Substitutions in a minibinder against a SnoaL-like domain protein

The target is a SnoaL-like domain protein from Alphaproteobacteria.

Target sequence: MTLKSEIEKIDDGFFAALNAMFEGDVAPMEALWSHADDVIYMGPSPDLFHIGWKVTDQDWVAQGRALLGGSIKVLNRHVVLGDTLATVHHVAEASGQGDGSGIRMRGTNVYRHEGGAWKLIAHHSDPLPYIDL

Starting binder: STGGFSSEARVRAAKALVEKMPEKLRGKSEAAERLIEVVRSGASDEEILRAASDPELFPYLLRAAIEYPPD

Every structure and every change in binding described here is a prediction, not a measurement.

The first mutant, A9L/P55V/R63N, is a far poorer predicted binder than the starting design. Originally, binder Ala9 in helix 1 rests against target Leu68, while in helix 4 Pro55 lies against target Pro129 and Arg63 grazes target Ser45 and Pro46. The mutant cannot be placed reliably on the target, so the damage cannot be traced to any one substitution.

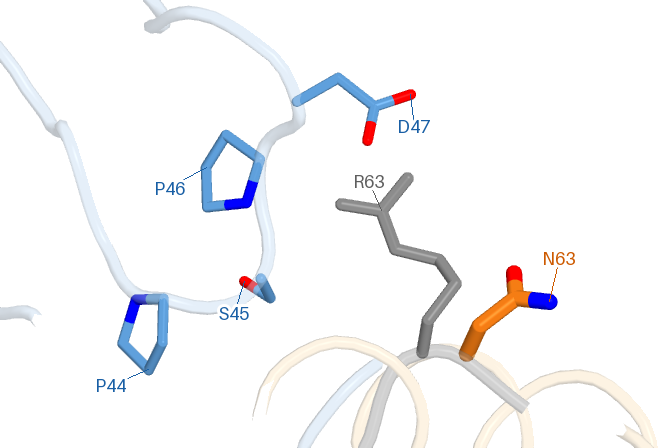
R63N overlaid on the earlier pose near target Ser45, Pro46 and Asp47, with the old side chain gray, the new one orange and target residues blue. The close-ups each come from a single predicted structure, whose polar contacts are dashed; the text counts only contacts that most of the models share.

S1N/G3A/R63N leaves predicted affinity about the same. In the binder's N-terminal loop, position 1 makes no lasting contact either way, and Ala3 brushes target Ile103 much as glycine did. Asn63 skims the same residues as the arginine, which suggests that R63N alone did not cause the previous collapse.

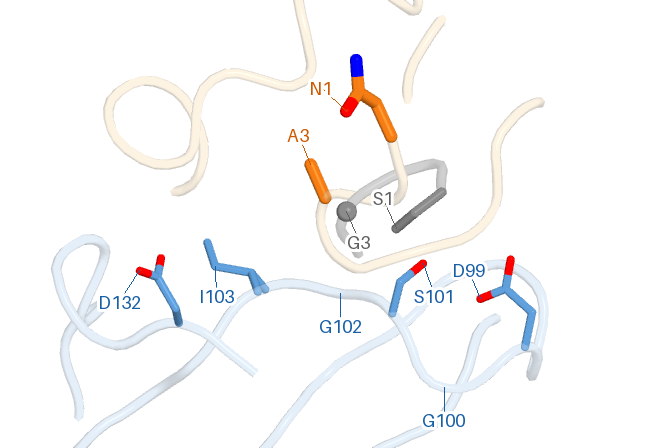
G3A and S1N beside target Asp99, Ser101 and Ile103.

S1G/R26E/P55A outperforms the starting design in silico and becomes the running best. Binder Gly1 now just reaches target Ser101, loop position 26 stays out of contact, and Ala55 takes over the proline's packing against target Pro129. These modest differences do not explain the gain.

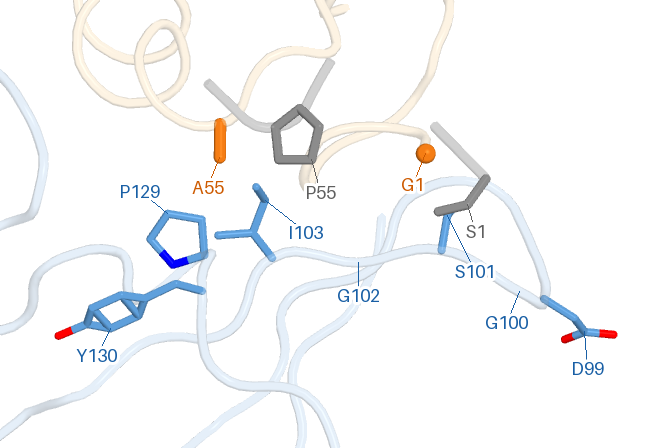
S1G and P55A with target Ser101, Ile103 and Pro129.

With T2S/S7V/R10E, predicted affinity rises again, and all three substitutions are carried forward. Binder Thr2 touched and hydrogen-bonded to target Ser101; Ser2 bonds through its backbone to Ser101 and Asp99 and makes a further hydrogen bond to Asp99. Binder Gly3 gains a backbone-to-backbone hydrogen bond with target Gly96, and Ala55 now also meets target Ile103. Neither Val7 nor Glu10, both in helix 1, holds a steady contact. A better-seated N-terminal loop is a plausible explanation, though no substitution is tested alone.

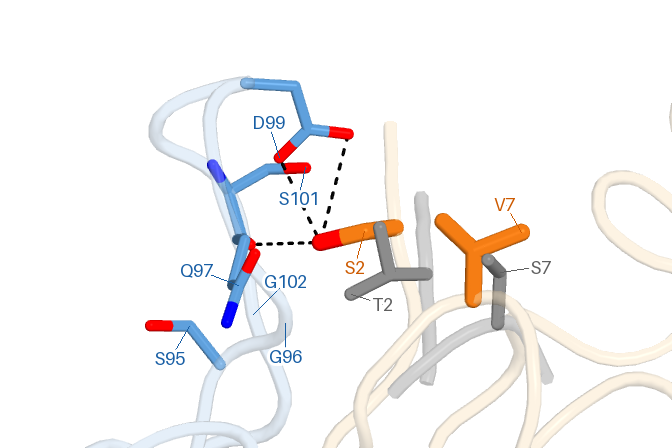
T2S and S7V near target Gly96, Gln97, Asp99 and Ser101.

F58I is predicted to impair binding severely. From helix 4, binder Phe58 covers a hydrophobic patch formed by target Pro44, Ile103, Met105 and Pro127, of which isoleucine reaches only Ile103. The bonds from binder Ser2 to target Ser101 and from Gly3 to target Gly96 also go. Hydrophobicity alone seems insufficient here: the patch appears to need the breadth and reach of the ring.

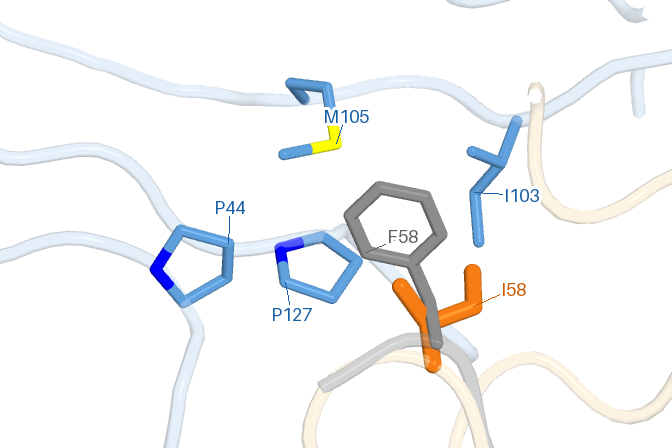
F58I against target Pro44, Ile103, Met105 and Pro127.

The modelled interface deteriorates sharply with G4D/A55P/L62W. In helix 4, binder Leu62 sat between target Pro44 and Leu68, and tryptophan extends that contact to Phe22, Ser45 and Gln63. Binder Asp4 puts a charge against the nonpolar target residues Ala94 and Ile103, which glycine only skimmed, and Pro55 loses the alanine's contacts. Binder Pro59 shifts from target Pro44 to Pro46, while Ser2 and Ser6 lose bonds to target Ser101 and Leu68. Added bulk may be displacing the binder, but the substitutions cannot be separated.

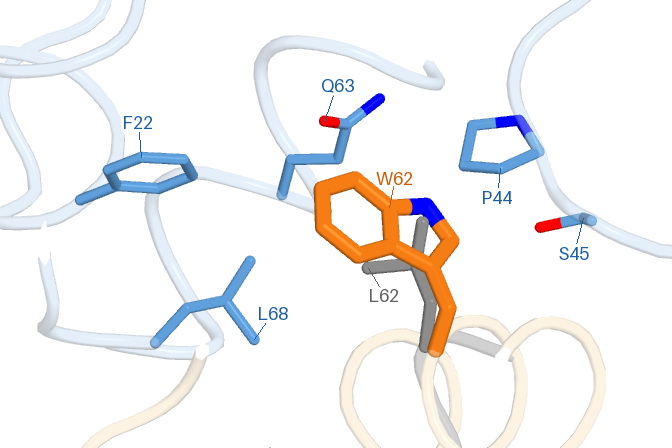
L62W among target Phe22, Pro44, Ser45, Gln63 and Leu68.

A9V underperforms the running best in silico by a wide margin. Valine still touches target Leu68, but binder Ser6 and Arg12 lose their hydrogen bonds to the backbone of target Leu68 and Ala66, and Ser2 loses its bond to Ser101. Even two extra methyl groups probably hold helix 1 too far from the target. That would also fit the earlier mutant containing A9L.

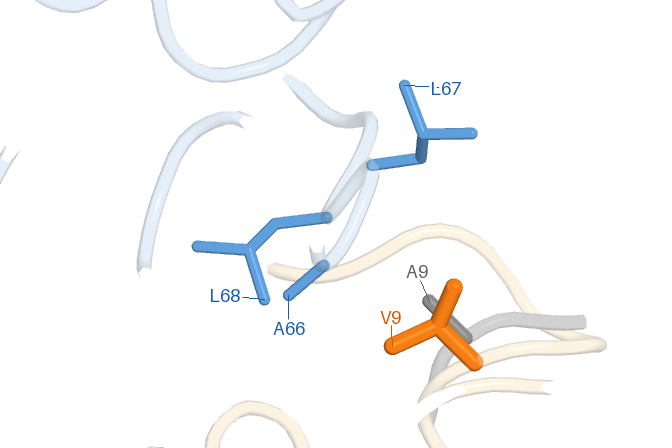
A9V facing target Ala66, Leu67 and Leu68.

Predicted affinity falls with L62I. Binder Leu62 bridges target Pro44 and Leu68, whereas isoleucine keeps only Pro44, and binder Phe58 loses its own contact with that proline. The two side chains are isomers, so shape is the likely cause: branching nearer the backbone seems to fit this space less well.

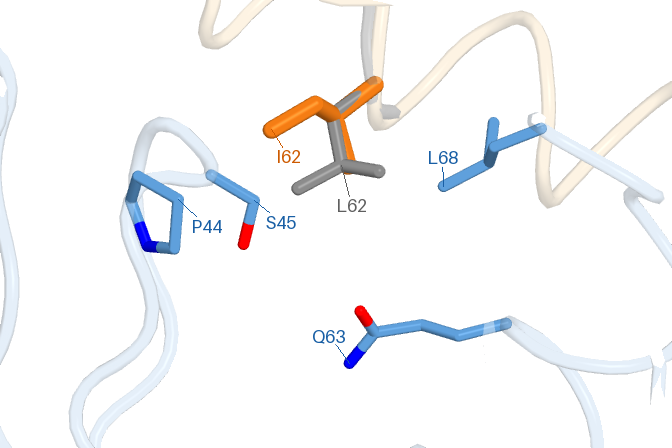
L62I with target Pro44, Ser45, Gln63 and Leu68.

L49N is predicted to improve binding and joins the running best. Position 49, in binder helix 3, has no stable contact with the target as either residue, and elsewhere binder Ile66 loses its contact with target Ala62. The contacts do not account for the gain, which may be an indirect effect on the binder's fold.

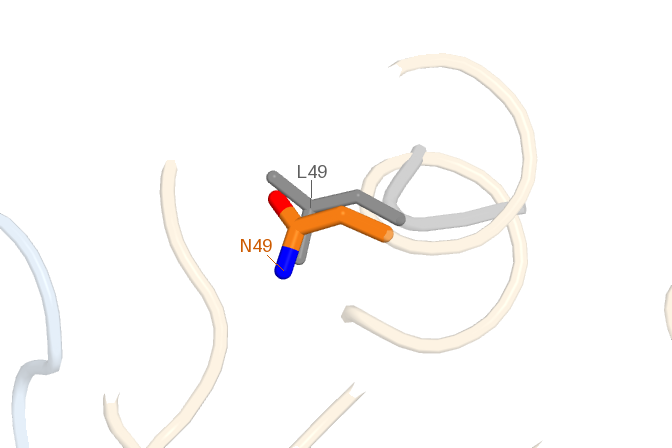
L49N, with no target residue close enough to be drawn.

F58N makes a much poorer predicted binder. Phe58 in the running best lies against target Pro44, Ile103 and Met105, and with asparagine no dependable pose emerges. A short polar amide is presumably ill suited to covering this greasy patch, in keeping with the cost of the isoleucine.

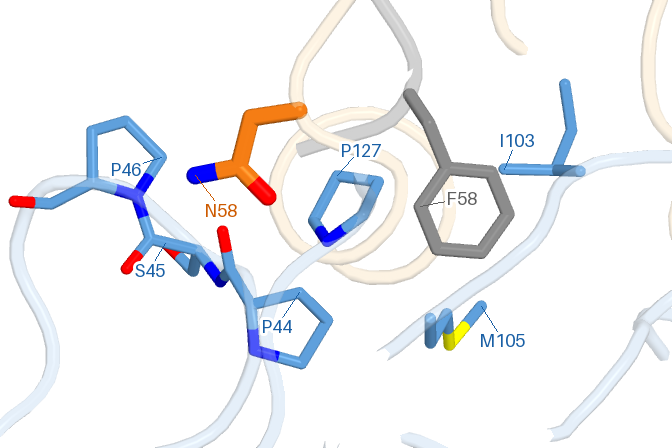
F58N overlaid on the earlier pose, with target Pro44, Ile103, Met105 and Pro127.

For F5M/F58T/A65E, predicted affinity also drops steeply. Binder Phe5, in the N-terminal loop, lay against target Leu68, and Ala65 in helix 4 lightly touched target Ala66 and Leu68. The mutant has no trustworthy pose. Losing the ring at 58 could be enough, so little can be concluded about the other two substitutions.

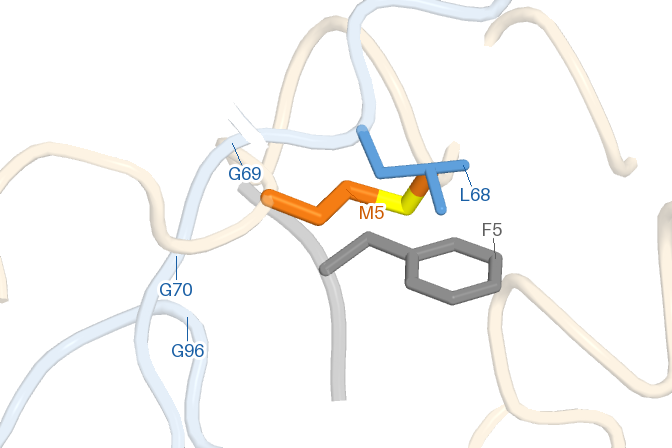
F5M overlaid on the earlier pose near target Leu68, Gly69, Gly70 and Gly96.

G3H underperforms in silico. The backbone bond between binder Gly3 and target Gly96 disappears, and histidine only grazes target Ile103. Binder Ser2 lets go of target Ser95 and Gln97, and Ser6 loses a bond to target Leu68. New contacts from binder Arg12 to the target Leu67 backbone and from Pro69 to target Arg65 do not compensate. Alanine seemed tolerated before the Gly96 bond formed, but this closer approach probably favors glycine.

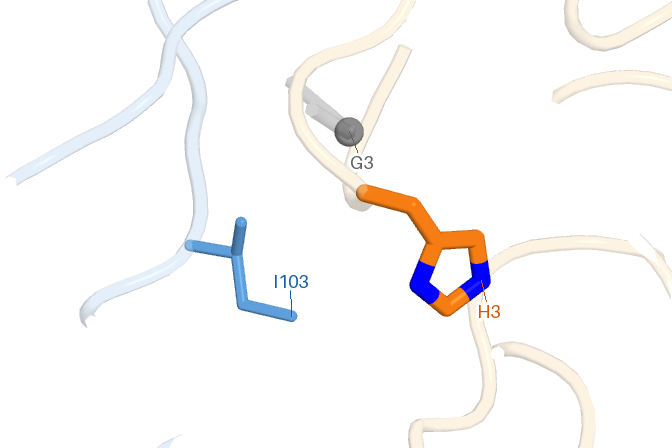
G3H beside target Ile103.

G4W/R12W/F58I is predicted to impair binding heavily. Where binder Gly4 made only glancing contacts, tryptophan settles against target Phe22, Pro44, Ile72, Ala94 and Met105 and forms a backbone bond with Gly70. Binder Gly3 switches its bond from target Gly96 to Ser71, and Ser2 leaves target Ser95 and Gln97. Trp12 gives up the arginine's bond to target Ala66, and Ile58 holds only target Ile103 and Pro127. F58I was already very costly alone, so Trp4 may not be harmful, but its packing does not rescue this mutant.

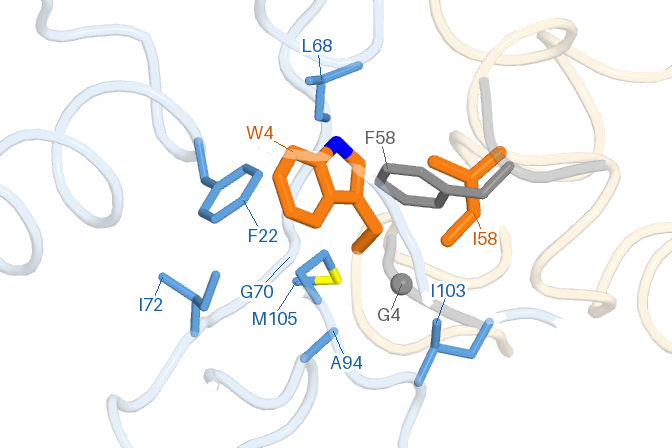
G4W and F58I with target Phe22, Ile72, Ala94, Ile103 and Met105.

With S2D/R12K/R63Y, the modelled interface deteriorates. Binder Asp2 keeps the serine's bond to target Ser95 and adds bonds to the Gly96 and Gln97 backbone, but brings a negative charge close to target Asp99, and binder Gly3 loses its bond to Gly96. The shorter Lys12 does not hold the target Ala66 backbone as arginine did. In the running best, binder Arg63 now hydrogen-bonds to target Ser45 and forms a salt bridge with Asp47, both of which tyrosine forfeits. Any of these could contribute.

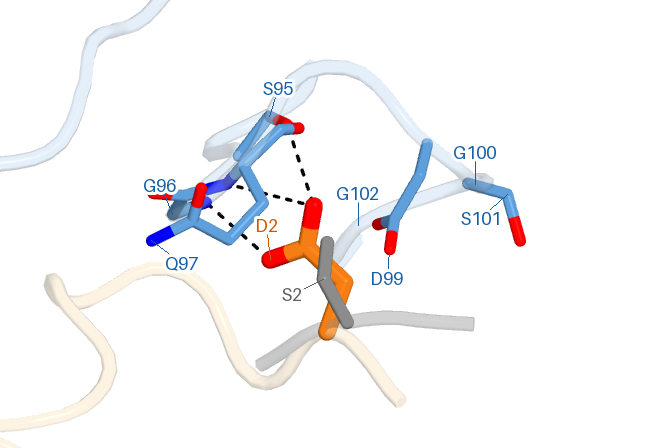
S2D near target Ser95, Gly96, Gln97 and Asp99.

V7I/F58N/P59D falls far below the running best in predicted affinity. Binder Ile7 brushes target Gln97 just as valine did, but Asn58 barely reaches target Ile103. In helix 4, binder Pro59 nestled against target Pro44, Ser45 and Pro127, whereas aspartate only skims Pro44. Binder Ser2 and Gly3 also lose their hold on target Ser95, Gly96 and Gln97. Polar groups probably suit this patch poorly, though F58N alone could explain the result.

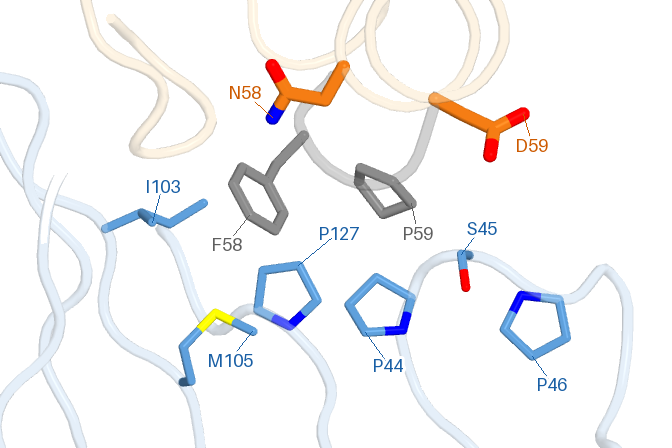
P59D and F58N facing target Pro44, Ile103, Met105 and Pro127.

D54I makes essentially no difference to predicted binding and is not kept. Either side chain, in the loop before binder helix 4, only grazes target Ile103, so the added hydrophobicity apparently has little to bury against. Binder Ser2 gains a bond to the target Gly96 backbone without evident benefit.

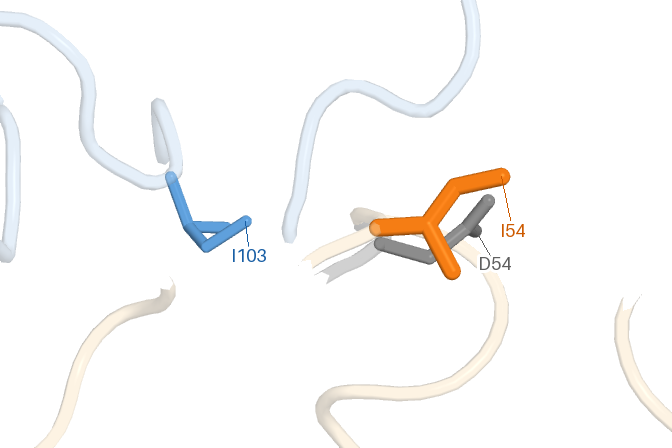
D54I next to target Ile103.

The best design overall carries S1G/T2S/S7V/R10E/R26E/L49N/P55A. It is a far better predicted binder than the starting design, and its interface is modelled with confidence.

Final binder: GSGGFSVEAEVRAAKALVEKMPEKLEGKSEAAERLIEVVRSGASDEEINRAASDAELFPYLLRAAIEYPPD

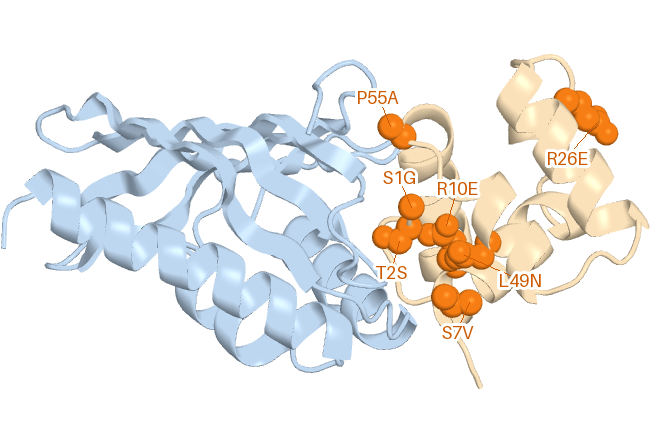
The final complex, with the target pale blue, the binder pale orange and side chains that differ from the start as orange spheres.

Against this target, the predictions favor a closely fitted hydrophobic center. The clearest preference is for phenylalanine at binder position 58, over target Pro44, Ile103 and Met105. Leucine at 62 spans target Pro44 and Leu68, and position 9 does best as a small alanine against Leu68. Binder Phe5, Ala55 and Pro59 extend this nonpolar surface, although none was tested alone.

Around that center, the predictions favor a slim N-terminal loop, with binder Ser2, Gly3 and Ser6 hydrogen-bonding to target Ser95 and Ser101, to Gly96 and to Leu68, respectively. More tentatively, they favor arginine at 12 for the target Ala66 backbone and at 63 for target Ser45 and Asp47. They argue against smaller or polar residues at 58, β-branching at 9 or 62, bulk at 3, and possibly a negative charge near target Asp99.